The target is a four helix bundle protein from Bacteroidota.

Target sequence: MKMSNADFNEQLRRRTKDFALKVIFLSNDLPRIESAKILARQLVRSATSVAANFRSACRGRSKAEFFSKICIVVEEADETQFWLEMLQDSNIVTDERISQLHNEISQILAITTTIKHKIQSQQ

Starting minibinder: MTLTERVQARLDIAIDIALERDLTELAALRFMVNQYDHLMDRVKEFERAGELGKAEKARADAEEFGEEIVKLLDEFIASVRETKRRLGL

Structure prediction before any mutation:
């Protein structure tokens, strides 16, 4: 039996929520230093915003509303990717979790950027 | 490392990159199709509620998006078929 499109989107919504939860868990494990606290605050805000706006995009009332929410997801995903790179490049996080999270947000960013560009190409 | 091993390693990388691109594009298109389905569900909701003016506007929006998605899916299918033809698959 073919997986329905609804099943695919539910998987994708779950992925974005799970990503945000993993970011929260990572943030709780960071060393208690000021730079880590500041970066964690920024990372958690943007990562949860990705999940929330992705969910909102799925509920868009029009093509225009859907596109608007996708654009927000792209911006927040790009920012999230940057904060993960900051944690990695500063050596605040050195274990494999940082690369795993970076890979996941990069995939989310690629998918949502592709949606954005495809809609723009039709205008 | 032999020349043959160097050649194969680079081919493996190229194949992985190509597959990731096609999977990402398909994921994007599937998500857009789901959004089209959602918009059509809203049209039906307006019709059931007797809000025929809203239903007509929502249908025009949804069908325009649906036609764009059909074109994009046709382009994707053509691209995949051309790749298979070149590879003899």
């Amino acid at each position: 039996m073919k997986m329905s499109n609804a099943d695919f989107n539910e998987q994708l919504r779950r992925r974005t929520k799970d990503f945000a939860l993993k970011v929260i868990f990572l943030s709780n494990d960071l060393p208690r230093i000021e730079s880590a606290k500041i970066l964690a605050r920024q990372l958690v805000r943007s990562a949860t915003s990705v999940a929330a706006n992705f969910r909102s995009a799925c509920r868009g009332r029009s093509k225009a509303e859907f596109f608007s929410k996708i654009c927000i997801v792209v911006e927040e995903a790009d920012e999230t990717q940057f904060w993960l790179e900051m944690l990695q490049d500063s050596n605040i996080v050195t274990d494999e979790r940082i690369s795993q999270l970076h890979n996941e947000i990069s995939q989310i960013l690629a998918i949502t950027t592709t949606i954005k560009h495809k809609i723009q190409s039709q205008q | 490392m032999t020349l043959t091993e160097r050649v194969q390693a680079r081919l493996d990388i190229a194949i992985d990159i190509a597959l990731e691109r096609d999977l990402t594009e398909l994921a994007a298109l599937r998500f857009m199709v789901n959004q089209y389905d959602h918009l059509m569900d809203r049209v039906k909701e307006f019709e059931r509620a007797g809000e025929l003016g809203k239903a007509e506007k929502a249908r025009a929006d949804a069908e325009e998006f649906g036609e764009e998605i059909v074109k994009l899916l046709d382009e994707f299918i053509a691209s995949v078929r051309e790749t298979k033809r070149r590879l003899g698959l």

All structures and binding effects here come from computation, and none from measurement.

The first mutant is M32Y, in the binder's second helix, where methionine lies against target I115, K118 and I119. It scores far below the starting design. Tyrosine keeps those neighbors and hydrogen bonds to the backbone of I115 and I119, but binder F31 loses target N9 and C58. The rigid ring probably fits less easily than flexible methionine and disturbs the nearby packing.

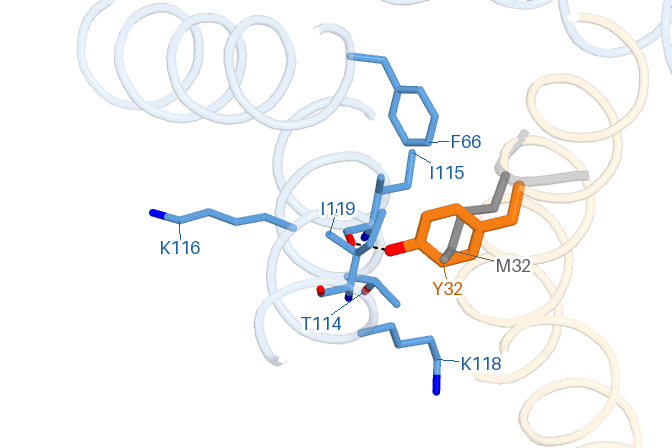
M32Y near target I115, K118 and I119, with the old side chain gray, the new one orange and target residues blue. Throughout, dashed lines are the polar contacts of just the one model drawn; only those that persist from model to model count as bonds in the text.

Q35H+H38N changes two second-helix residues that hydrogen bond to the backbone of the target's loop residue G60; Q35 also touches F66, and H38 touches R59. Predicted binding is about unchanged, and the starting design remains the current lead. H35 rests on G60 and F66 and bonds to the S62 backbone, while N38 bonds to that of C58. This region seems to offer alternative backbone partners for polar side chains.

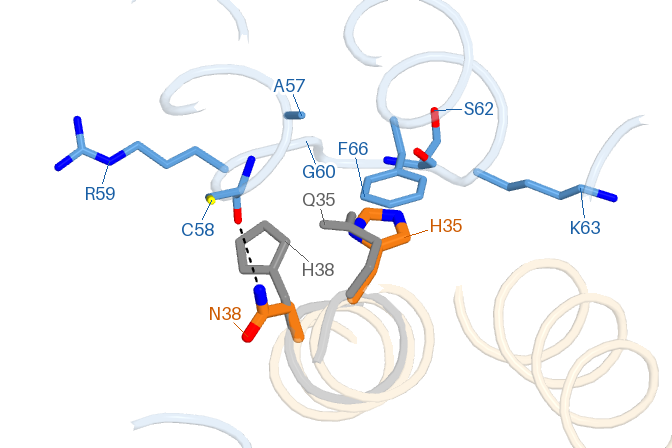
Q35H+H38N with target C58, R59, G60, S62 and F66.

F65E+E68T moves to the third helix. F65 sits against target K63, F66 and I119, while E68 forms a salt bridge with K63 and touches Q122. The mutant ranks far lower, with no reliable placement on the target. Putting a charge at a hydrophobic contact and removing a salt bridge could each be costly.

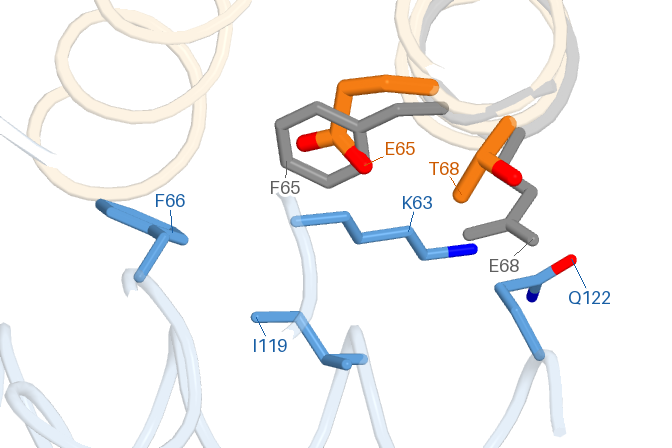
F65E+E68T with target K63, F66, I119 and Q122.

E25A+F65L replaces the same phenylalanine along with the second-helix glutamate that pairs with target K118. Predicted binding is greatly reduced, and the docking is uncertain. Leucine is still hydrophobic, so the aromatic ring may matter, but the missing salt bridge could equally be responsible.

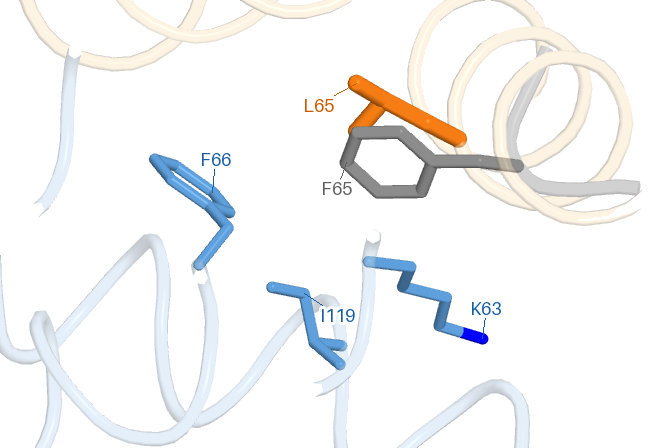
F65L laid onto the earlier design's pose, with target K63, F66 and I119.

A27G removes a second-helix methyl group that touches target F8 and I111. The mutant ranks about level and is not kept. Glycine only grazes F8, while binder R30 and N34 pick up contacts with target N5, so the methyl appears dispensable.

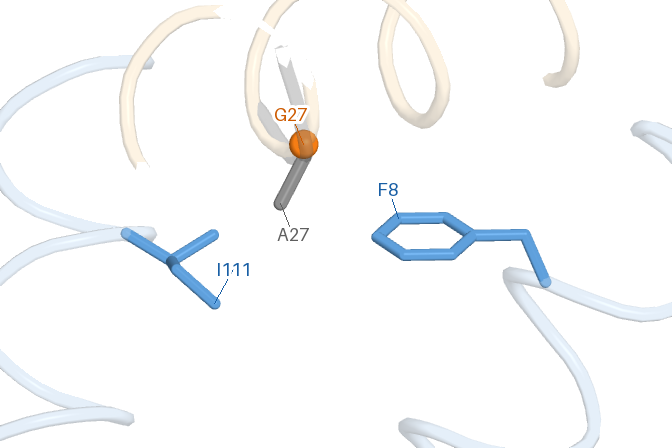
A27G with target F8 and I111.

F31V+Q35N shortens two side chains in the second helix. F31 reaches target N9, F54, C58, F66 and I115, and Q35 meets G60 and F66. The result is far inferior by the score, and no convincing complex emerges. Shrinking both neighbors may leave too little to cover the surface around target F66.

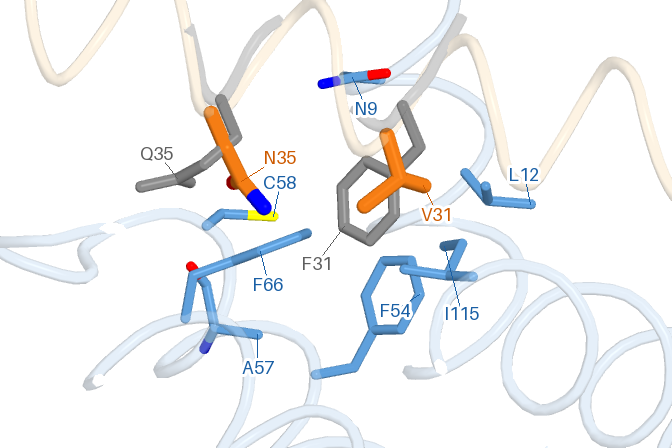
F31V+Q35N laid onto the earlier design's pose, with target N9, F54, C58, F66 and I115.

In A28L+R30V, the outgoing alanine faces target T114 and the arginine lies along target F8. This mutant scores far below the current lead, without a trustworthy binding arrangement. Leucine may be too large where the helices approach, or valine too short to stand in for arginine.

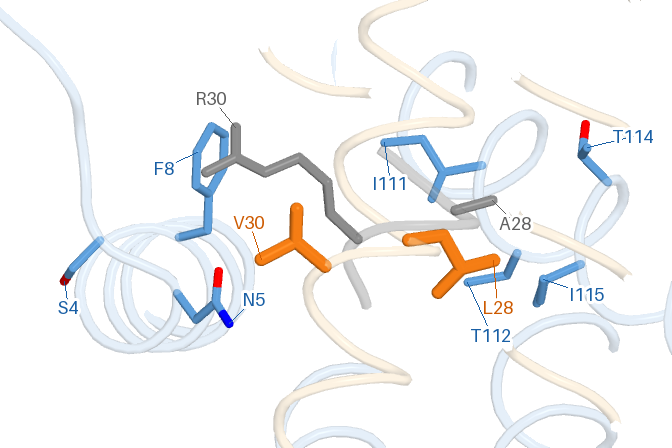
A28L+R30V with target F8, I111, T114 and I115.

L11N alters a first-helix residue that has no consistent contact with the target. Predicted binding is improved, and this becomes the current lead. Asparagine has no consistent partner either, and binder N34 loses its hydrogen bond to target N9, so the contacts do not explain the gain.

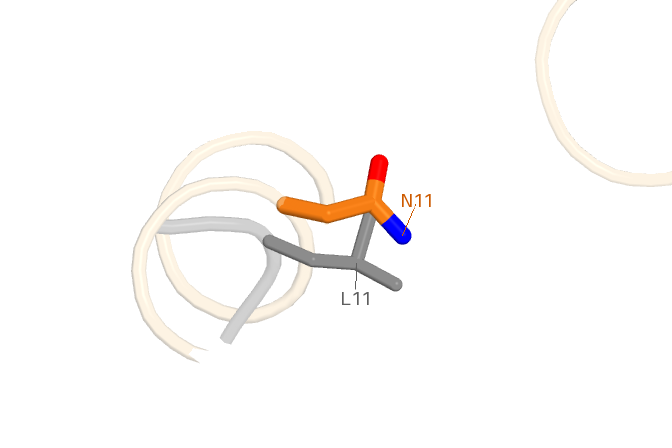
L11N, with no target residue close enough to be drawn.

On that background comes A28I+L72Q. A28 touches target T114 and I115, and L72, in the third helix, rests against K118 and Q122. The mutant ranks far lower and cannot be placed with confidence. Both mutants that enlarge position 28 fare badly, which suggests tight space there, although each carries a second replacement. Here the loss of leucine's hydrophobic surface may also count.

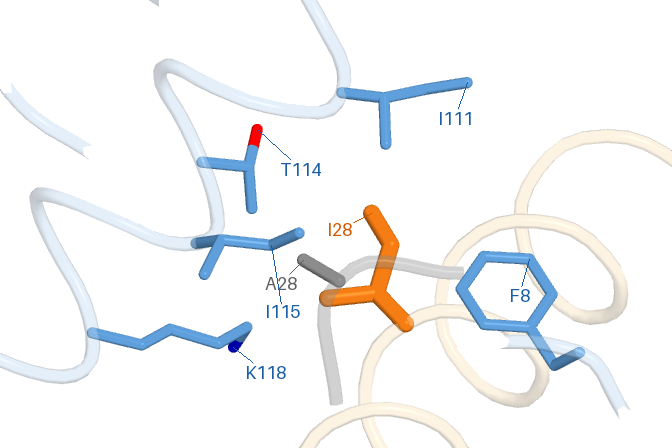
A28I with target F8, I111, T114, I115 and K118.

L29W+R42W puts tryptophan at two second-helix positions, where L29 touches target K118 and R42 touches target R61. It is inferior by the score. Each ring keeps its predecessor's partner and finds no other, while binder M32 loses target I119. The extra bulk seems to add little useful packing.

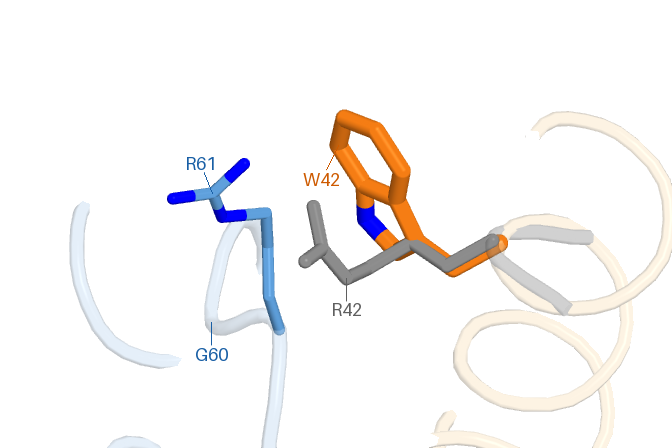
R42W beside target G60 and R61.

L29F changes only the leucine against target K118. Predicted binding is reduced. Phenylalanine still touches K118, and binder M32 again loses target I119. With this replacement isolated, leucine looks better suited than an aromatic ring to lying along the lysine's hydrocarbon chain.

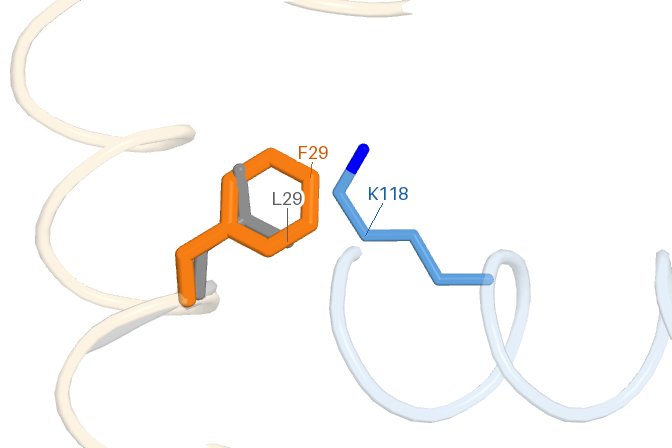
L29F beside target K118.

V33Y+N34K involves the part of the second helix facing the target's N-terminal end, with V33 against N5 and N34 against N9. It scores below the current lead. Lysine retains N9, but tyrosine finds no lasting partner. Losing the valine's contact may contribute, though the two effects cannot be separated.

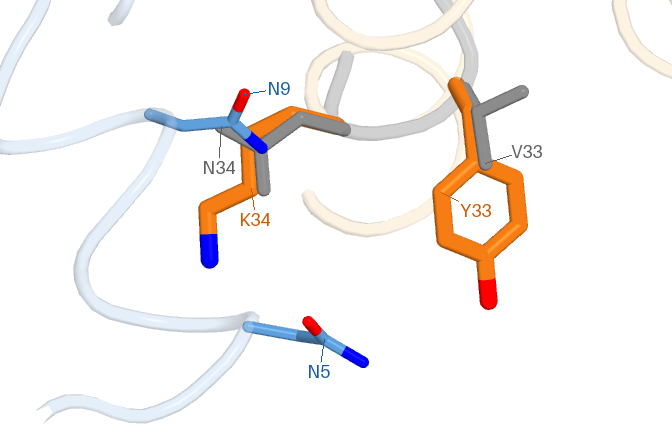
V33Y+N34K with target N5 and N9.

E68R+L72I replaces the glutamate that pairs with target K63 and touches Q122, plus the leucine against K118 and Q122. The mutant is far inferior by the score. R68 keeps only Q122 and I72 only K118, while binder L29 and M32 lose contacts along the same target helix. A positive charge near K63 is a plausible cause, though branched isoleucine may also fit poorly.

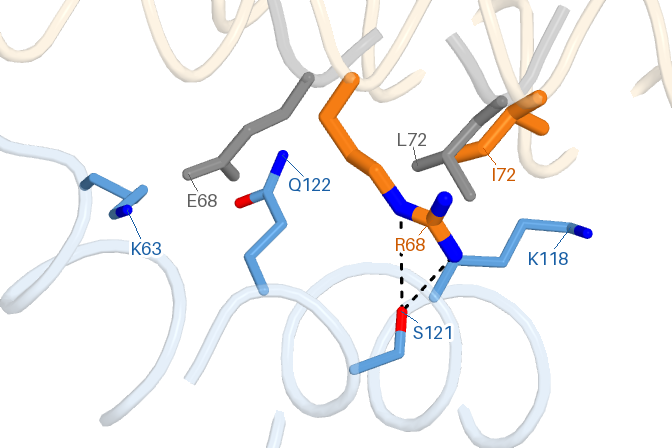
E68R+L72I with target K63, K118, S121 and Q122.

D61N removes the charge from a third-helix aspartate that touches target S62 and hydrogen bonds to the K63 backbone. It ranks lower. Despite its similar shape, asparagine holds neither contact, probably because a carboxylate is the better acceptor for a backbone NH. Those contacts also vanish in Q35H+H38N without a clear penalty, so they may not be the whole explanation.

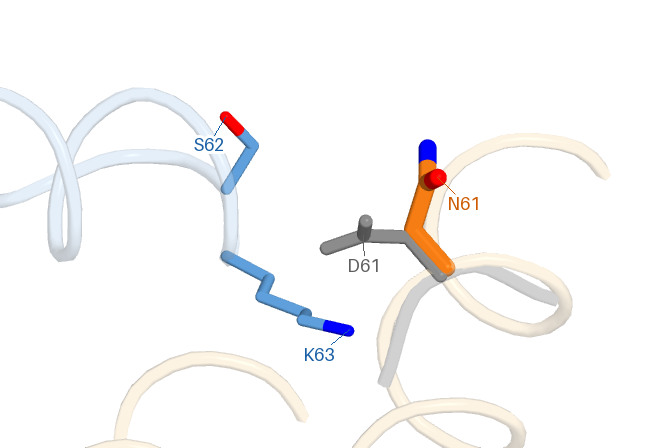
D61N with target S62 and K63.

N34L makes the binder residue next to target N9 hydrophobic. Predicted binding is essentially unchanged, so the L11N design stays in front. Leucine reaches target N5, F8 and N9, but binder F31, M32 and V33 give up contacts of their own. The gains and losses may simply cancel.

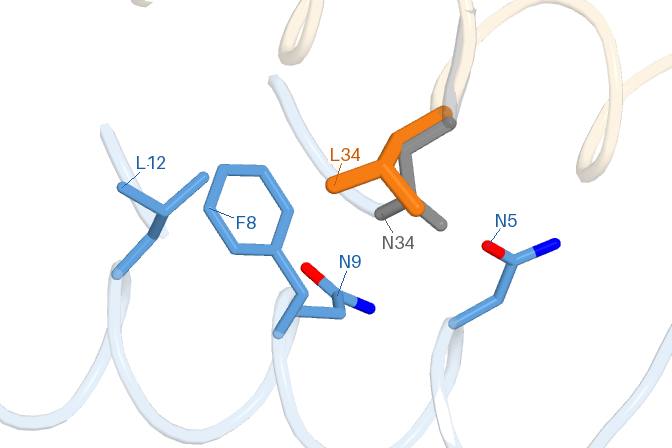
N34L with target N5, F8, N9 and L12.

R30F+F31N replaces two well-connected residues. In the current lead, R30 hydrogen bonds to target S4 and N5 and lies on F8, while F31 contacts N9, F54, C58, F66, I70 and I115. The mutant scores far lower, with no dependable docking. It removes the arginine's hydrogen bonding groups and puts an amide into a largely hydrophobic patch, and either could account for that.

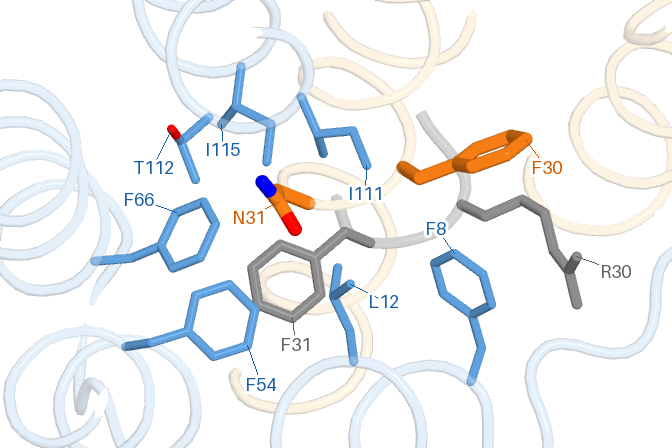
R30F+F31N laid onto the earlier design's pose, with target F8, F54, F66 and I115.

F31V+Q35F changes that same phenylalanine together with the glutamine that bonds to the target's G60 backbone and touches F66. It is superior by the score and takes over as the current lead. V31 still reaches target F54, F66 and I115, along with F8 and N9, while F35 spreads across C58, G60, S62 and F66. Given how F31V+Q35N fares, valine may work at 31 only when 35 is large enough to share the surface, although that earlier mutant also lacks L11N.

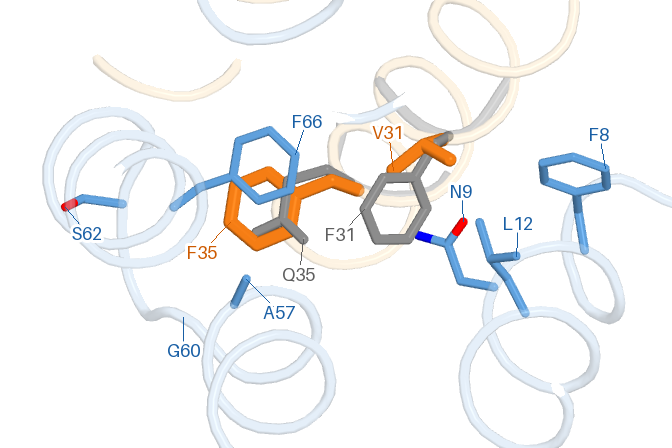
F31V+Q35F with target F8, N9, G60, S62 and F66.

F35Q+R42E restores glutamine in place of the ring lying over target C58, G60, S62 and F66, and reverses the charge beside target R61. It ranks about the same and is not carried forward. Q35 touches C58 and F66 and regains its bond to the G60 backbone, while E42 touches R61 without forming a salt bridge. The ring at 35 therefore looks optional, unless R42E is masking a loss.

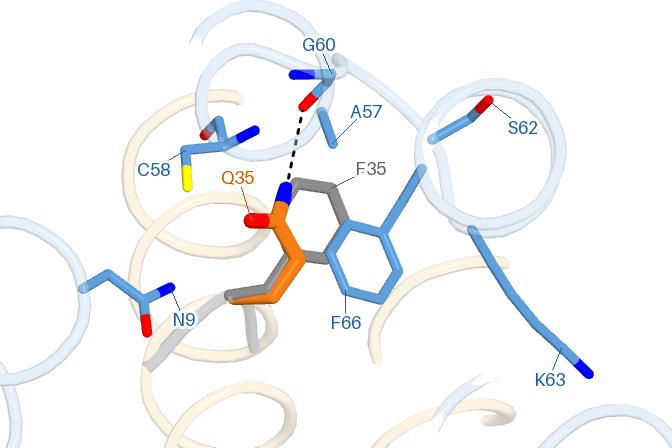
F35Q with target C58, G60, S62 and F66.

E20P+K57V changes a residue in the second helix and one in the third, neither in regular contact with the target. Predicted binding is greatly improved, and both replacements are kept. The new residues also stay off the target, though binder N11 gains a hydrogen bond to target N5, and R30 one to the S4 backbone. An indirect effect on the binder's shape or rigidity is possible, but the contacts do not explain so large a gain, and neither replacement can be credited alone.

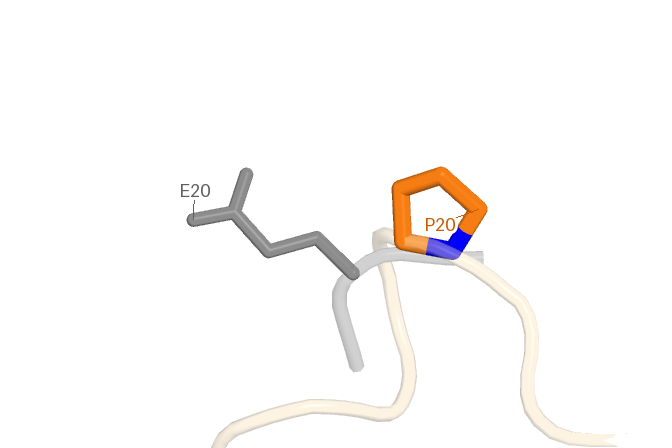
E20P, with the old binder laid onto the new pose and no target residue close enough to be drawn.

That mutant is the best overall. It carries L11N+E20P+F31V+Q35F+K57V, ranks far above the starting design and has a confidently predicted interface.

Final sequence: MTLTERVQARNDIAIDIALPRDLTELAALRVMVNFYDHLMDRVKEFERAGELGKAEVARADAEEFGEEIVKLLDEFIASVRETKRRLGL

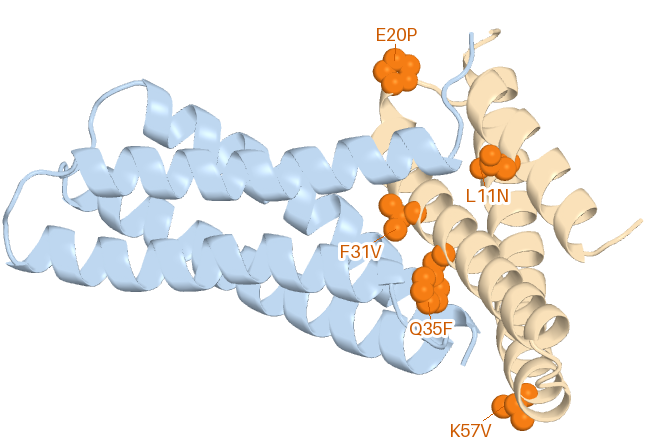
The whole final complex, with the target pale blue, the binder pale orange and the side chains that differ from the start as orange spheres.

For this target, the predictions favor hydrophobic cover over F54, F66, I115 and I119, supplied by binder V31, M32 and F65. Phenylalanine or glutamine at binder position 35 extends that cover toward the target's G60 loop. They also favor a small residue at 28 facing target T114, and leucines at 29 and 72 along target K118. Around this core, the preferred designs keep binder E25 paired with target K118, E68 with K63, D61 at the K63 backbone, and R30 at the target's N-terminal residues. Much of this rests on double replacements, with the most direct evidence at 29, 32 and 61.

The predictions argue against aromatic rings at 29 or 32, extra bulk at 28, polar residues at 31 or 65, shortening 31 and 35 to valine and asparagine together, and a positive charge at 68. Binder positions 27, 34 and 38 tolerate some change. Positions with little or no target contact also deserve attention, since the largest predicted gain comes from a pair of them.